Target, an AlpA family transcriptional regulator from Paracoccaceae (possibly one domain of it): MDKNRLLSRDEVAEIYGISKRFLETAAMRDASPPAVRLGHRTVRYRVADIEAWIEAQTGTTTDRSGSG

Starting binder, a nanobody: QVQLVESGGGSVQAGGSLRLSCAASGSTSSNLYLGWFRQAPGKEREGVAALFSVLGSTYYADSVKGRFTVSLDNAKNTVYLQMNSLKPEDTALYYCAALREFSPSPLAPGAYDYWGQGTQVTVSA

Backbone model:
């Protein structure tokens, strides 16, 4: 997926399974994914930022299997 | 609802290799994690390996790192566990499991909603 693509909140939940409740709980601890504001009322999430946030929530270092 | 069917278990000598397969069917497009778990007699079920399908990220128990590899064939909805350098302590009933939500603990069995019936792996000395 294009790492610079901007996703709506609904797209984040659909693609990554991060529920609104889970995001709200993380936001209460100032731990939510970084958001991009487009104008006054539109909030989006950059794919690269969401993916980095997921890895941070899952622990320290996550190896991607690259075996051939 | 998701159904998971494991295969590929069997008996092998220590140092040998086996490849387990887990075919997923049903509403599989929402499976975010596919994991392998095992339970030896008298022990609790433990996470072995897991794959986050969206990123391809993999997670391994320390006891299997470098020996086991999890992979996914999206076209077949099938997850594999390649097990190399097998040891007698790897003897267990191996389960495939699926999780449809984000989890910070992908090797924790309590996170997973859907389970297969298991396939036996026996490693003799």

The site combines helices and loops of the target. It includes nonpolar and aromatic residues (Tyr16, Ile18, Trp53, Ile54), accessible backbone at Gly17, and acidic residues (Glu51, Glu55). The nanobody meets it with its three binding loops, CDR1, CDR2 and CDR3. Numbering is sequential along each chain, with no antibody scheme.

All structures and binding outcomes here are computed predictions, not measurements. Each variant is made from, and compared with, the best design so far, called the working design.

Q: What happens with leucine in place of Phe102? This CDR3 residue forms a backbone hydrogen bond with target Gly17 and rests against target Ile18, Phe22, Trp53, Ile54 and Gln57.

A: Computed binding goes down, and no reliable pose emerges. Leucine is hydrophobic too, but probably cannot cover the patch as the broad ring does. Phe102 stays.

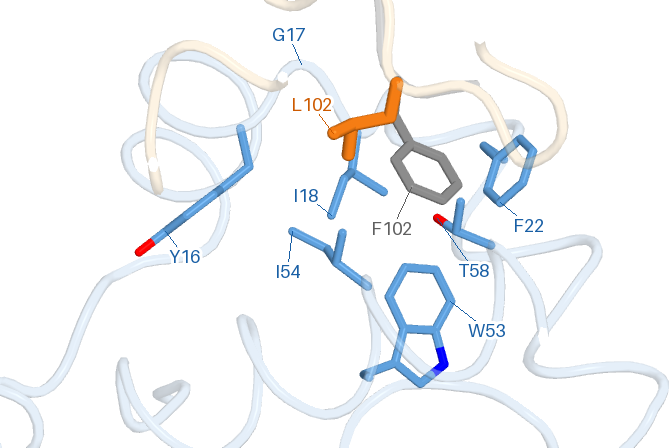
Leucine (orange) in place of Phe102 (gray), overlaid on the earlier pose, with target residues including Ile18, Trp53 and Ile54 in blue. In every panel, a dashed line is a polar contact in that particular model; only those that persist from model to model count as bonds in the text.

Q: What about threonine in place of Gly56, a CDR2 residue with no steady target contact?

A: Predicted affinity is about the same, so Gly56 remains. The variant's placement is uncertain, leaving no contacts to interpret.

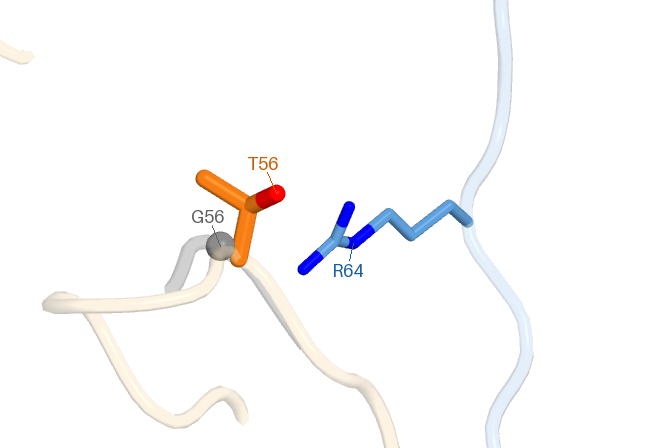
Threonine in place of Gly56, with target Arg64.

Q: How does arginine fare in place of Phe52, a CDR2 residue lying against target Ile54?

A: The calculation disfavors it, and Phe52 is retained. There is no dependable pose. In this version of the loop, arginine may gain too little to make up for the lost ring.

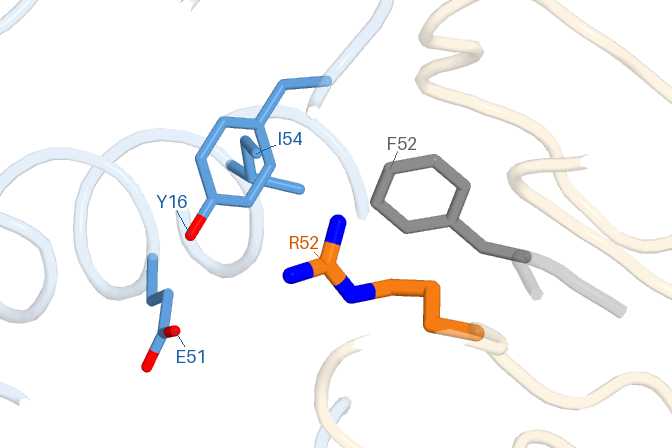
Arginine in place of Phe52, with target Tyr16, Glu51 and Ile54.

Q: Leu32 in CDR1 sits against target Tyr16 and Gly17. What does isoleucine do in its place?

A: Predicted affinity increases, and Ile32 enters the working design. It touches the same residues while the pose shifts. The contacts alone do not explain the gain, though branching closer to the backbone may give a better fit.

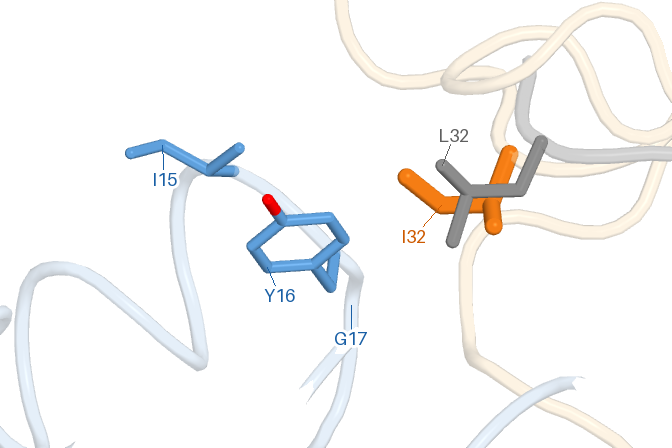
Isoleucine in place of Leu32, with target Ile15, Tyr16 and Gly17.

Q: What follows from glutamate in place of Tyr33 in CDR1, together with alanine in place of the binder's Thr58 in CDR2? Neither steadily touches the target in the current pose.

A: Computed binding goes down, and both edits are dropped. The variant cannot be placed with confidence, and the loss cannot be assigned to either edit.

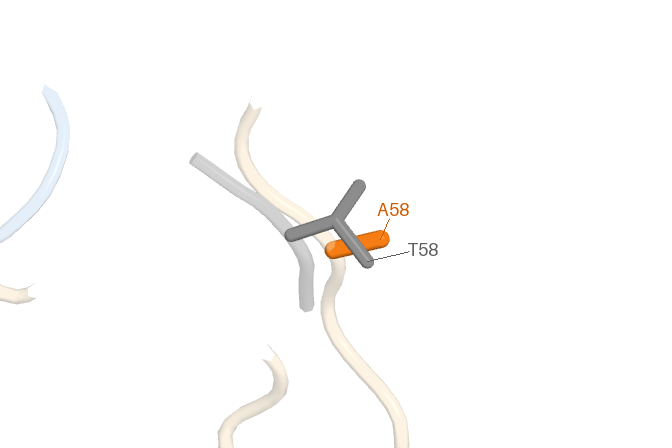
Alanine in place of binder Thr58, with no target residue near enough to draw.

Q: And arginine in place of Ser57 in CDR2, with glycine in place of Ser105 in CDR3? Both serines lack a lasting target contact.

A: This pair is disfavored by the calculation, so the serines stay. No clear pose results, and the contacts offer no explanation.

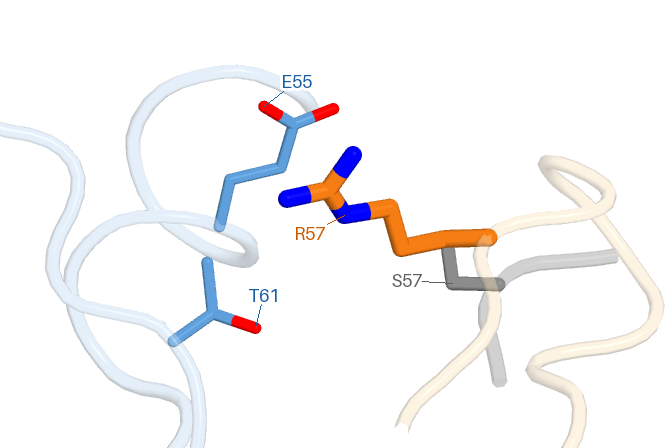
Arginine in place of Ser57, with target Glu55 and Thr61.

Q: What does asparagine do in place of the binder's Tyr33, which has no steady partner on the target?

A: Predicted affinity decreases sharply, with no trustworthy pose, and Tyr33 is kept. Both variants that replace it lose ground, suggesting that the tyrosine helps indirectly, perhaps by supporting the binding loops.

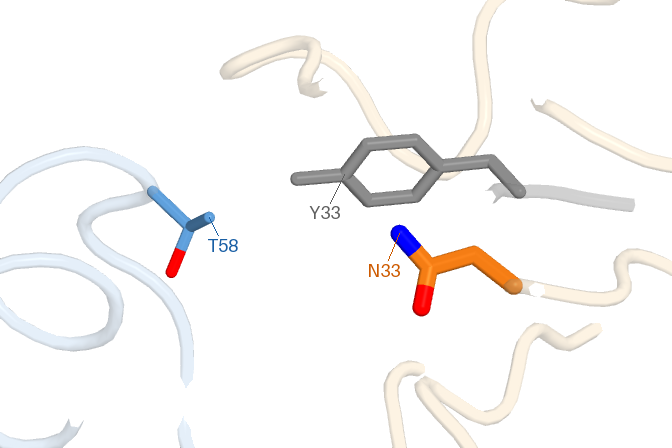
Asparagine in place of Tyr33, with target Thr58.

Q: What about threonine in place of Ile32, plus glutamine in place of Ser105? The binder's Ile32 lies against target Tyr16 and Gly17, while its Ser105 has no regular contact.

A: Computed binding holds about level, and neither edit is adopted. In a shifted pose, Thr32 only grazes the same target residues and Gln105 finds no steady partner. Close packing at position 32 may be dispensable, although the second edit clouds that reading.

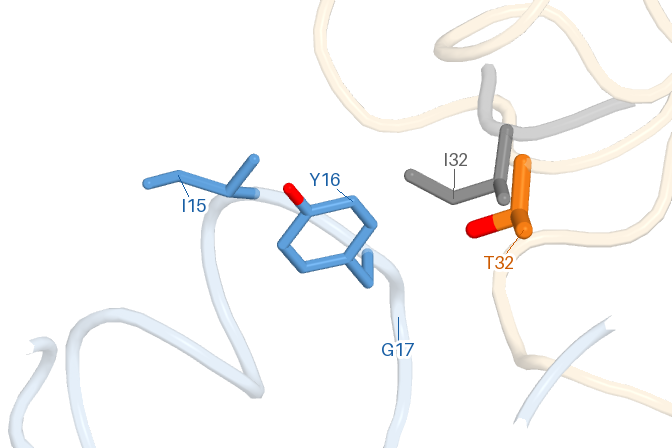
Threonine in place of Ile32, with target Ile15, Tyr16 and Gly17.

Q: Val54 in CDR2 now contacts target Ile15 and Tyr16. What happens with proline in its place?

A: Computed binding goes up, and Pro54 is carried forward. The pose shifts, leaving proline against target Tyr16 alone. Since it gains no partner, the benefit may come from its ring restricting the backbone to a useful loop shape.

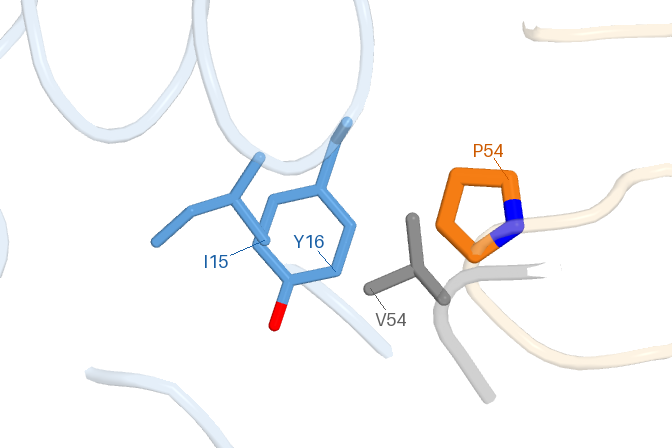
Proline in place of Val54, with target Ile15 and Tyr16.

Q: How does CDR3 take valine in place of Glu101 and leucine in place of Pro104? Glu101 brushes target Gly17, and Pro104 rests on target Phe22.

A: The calculation strongly disfavors the variant, which is set aside without a reliable pose. Losing the proline or the charge could disturb the loop around binder Phe102, but the two effects cannot be separated.

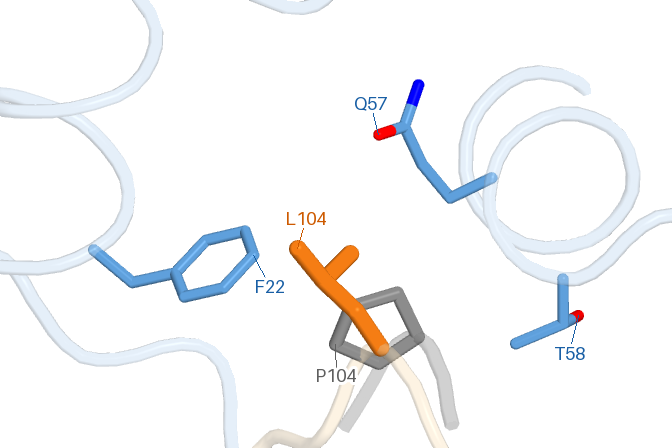
Leucine in place of Pro104, overlaid on the earlier pose, with target Phe22, Gln57 and Thr58.

Q: What comes of glycine in place of Pro54, the CDR2 residue against target Tyr16?

A: Computed binding goes far down, so Pro54 stays. No convincing pose is found. Glycine lacks the nonpolar surface of valine or proline and frees the backbone, and either difference could be costly.

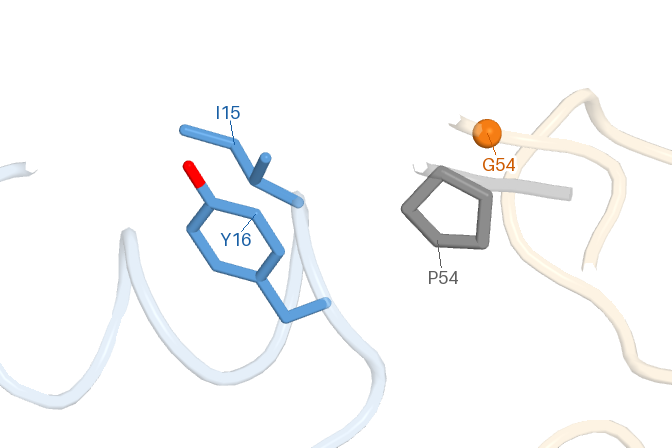
Glycine in place of Pro54, overlaid on the earlier pose, with target Ile15 and Tyr16.

Q: What about valine in place of Phe102? This binder residue still hydrogen-bonds to the backbone of target Gly17 and contacts target Ile18, Phe22, Ile54 and Gln57.

A: Predicted affinity decreases greatly, and the edit is discarded. The pose is uncertain, but as with leucine, a smaller aliphatic side chain probably leaves part of the patch uncovered.

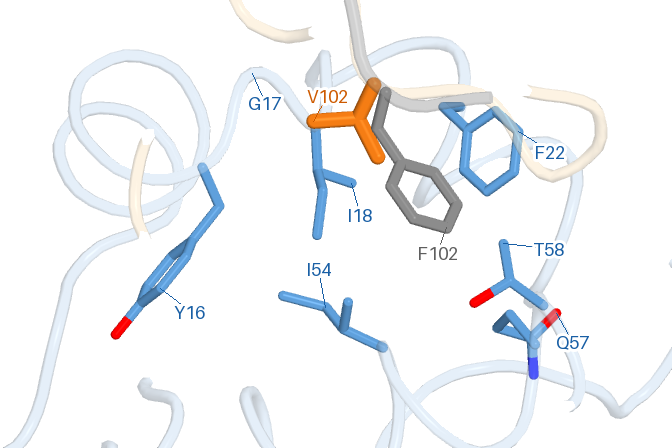
Valine in place of Phe102, overlaid on the earlier pose, with target residues including Ile18, Phe22 and Ile54.

Q: What happens with aspartate in place of Ile32 and arginine in place of Gly56? Of these binder residues, only Ile32 steadily touches the target, at Tyr16 and Gly17.

A: The pair is heavily disfavored by the calculation, and the working design stands. No firm pose emerges. Burying a carboxylate against an aromatic ring and backbone could be expensive, though the arginine may also contribute.

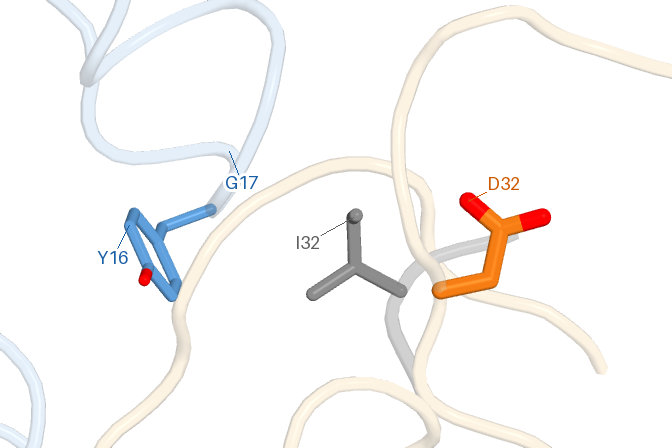
Aspartate in place of Ile32, with target Tyr16 and Gly17.

Q: What follows from arginine in place of both Phe52 and Ser53 in CDR2? Phe52 lies against target Ile54, and Ser53 has no steady contact.

A: Predicted affinity increases greatly, and both arginines join the working design. Arg52 forms salt bridges with target Glu51 and Glu55 while keeping the contact with target Ile54. Arg53 only skims target Ile15 and Tyr16. As the pose shifts, binder Pro54 picks up target Met1 and Ile15, binder Phe102 regains target Trp53, and both Phe102 and Pro104 leave target Phe22.

Arginine plausibly suits this spot because its hydrocarbon stem can lie on a nonpolar residue while its charged tip reaches the acids. Yet Arg52 alone is disfavored in the starting design, so its value seems to depend on Arg53, on the adopted Ile32 and Pro54, or on some combination. Neither arginine can take sole credit.

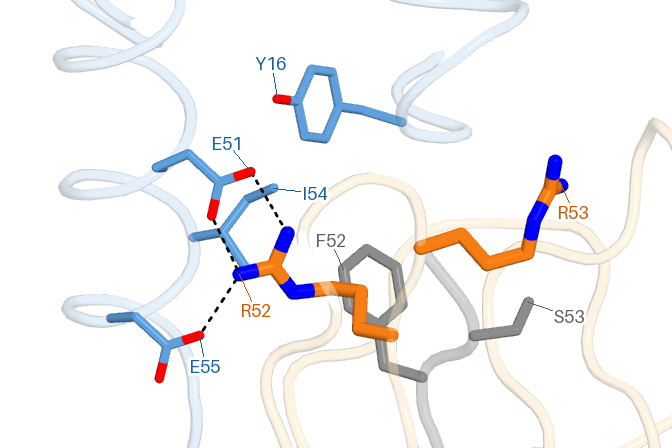
Arginines in place of Phe52 and Ser53, with target Tyr16, Glu51, Ile54 and Glu55.

Q: What about tyrosine in place of Arg52, with leucine in place of Phe102? Binder Arg52 engages target Glu51, Glu55 and Ile54, while binder Phe102 meets target Gly17, Ile18, Trp53, Ile54 and Gln57.

A: Computed binding drops steeply, and neither edit is kept. The variant has no dependable pose. Tyrosine cannot form the salt bridges, and leucine at 102 is disfavored alone in the starting design, so both may contribute.

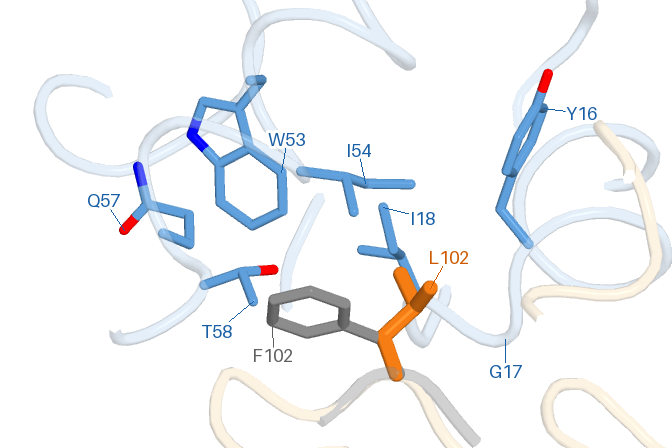
Leucine in place of Phe102, overlaid on the earlier pose, with target residues including Ile18, Trp53 and Ile54.

Q: Arg100 in CDR3 lightly touches target Gly17. What does glutamine do in its place?

A: The calculation has no clear preference, so Arg100 remains. Gln100 makes no steady target contact, suggesting that neither the charge nor the light touch matters much.

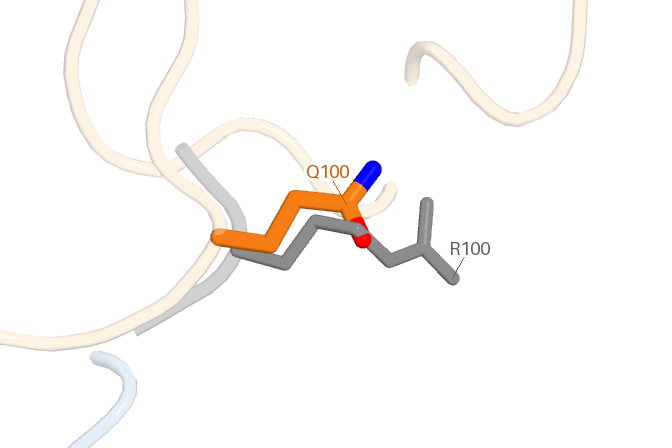
Glutamine in place of Arg100, with no target residue near enough to draw.

Q: And threonine in place of Ser103, a CDR3 residue that just reaches target Thr58?

A: Predicted affinity is essentially unchanged, and Ser103 stays. Threonine makes the same faint contact, so its extra methyl group apparently adds little.

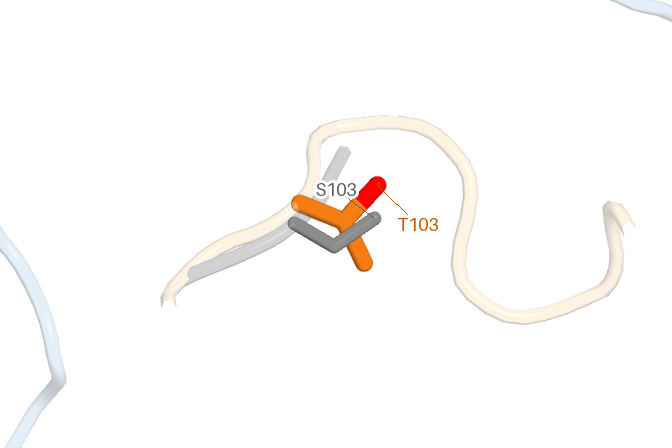
Threonine in place of Ser103, with no target residue close enough to show.

Q: How does aspartate fare in place of Leu55, the CDR2 residue resting against target Glu51?

A: Computed binding goes down by a wide margin, and Leu55 is retained. No reliable pose is available, but the edit likely trades nonpolar packing for repulsion between negative charges.

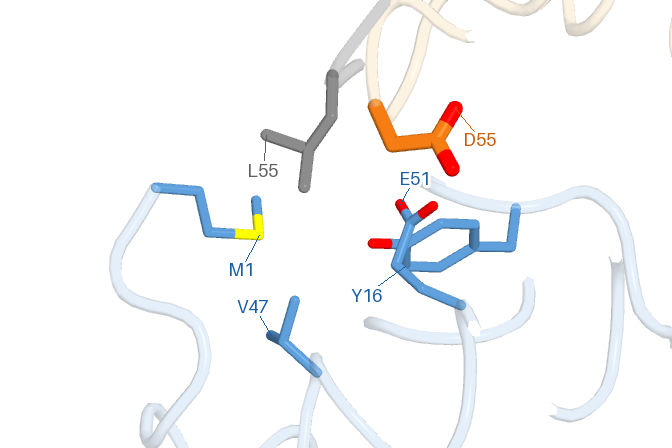
Aspartate in place of Leu55, overlaid on the earlier pose, with target Met1, Tyr16, Val47 and Glu51.

The best design overall has isoleucine in place of Leu32, arginine in place of both Phe52 and Ser53, and proline in place of Val54. Its predicted affinity is far above that of the start, and its modeled interface is moderately confident.

Final sequence: QVQLVESGGGSVQAGGSLRLSCAASGSTSSNIYLGWFRQAPGKEREGVAALRRPLGSTYYADSVKGRFTVSLDNAKNTVYLQMNSLKPEDTALYYCAALREFSPSPLAPGAYDYWGQGTQVTVSA

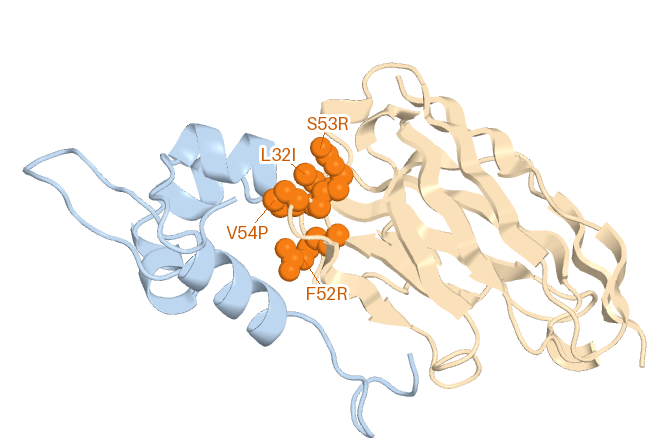
The final complex, with the target in pale blue, the binder in pale orange and the side chains that differ from the start as orange spheres.

Against this target, the predictions favor a large aromatic side chain at binder position 102. Phenylalanine covers target Ile18, Trp53, Ile54 and Gln57 while its backbone bonds to target Gly17, and neither leucine nor valine replaces it well. Around target Tyr16, they favor compact nonpolar residues, with isoleucine at binder position 32 and proline at 54. Facing target Glu51 and Glu55, they favor binder Arg52, a benefit seen only in the company of Arg53, Ile32 and Pro54, with nonpolar Leu55 alongside.

The modeled interface also includes binder Tyr59, which hydrogen-bonds to target Glu55, binder Pro104, which makes a backbone hydrogen bond with target Gly59, and binder Pro106, which rests on target Thr58. None of these is tested on its own. Mild edits at binder positions 100 and 103 make little computed difference.

The predictions argue against shrinking binder Phe102, putting glycine at 54, or placing a negative charge at 55 and possibly at 32. They also favor keeping binder Tyr33, which appears to matter even without a steady contact with the target.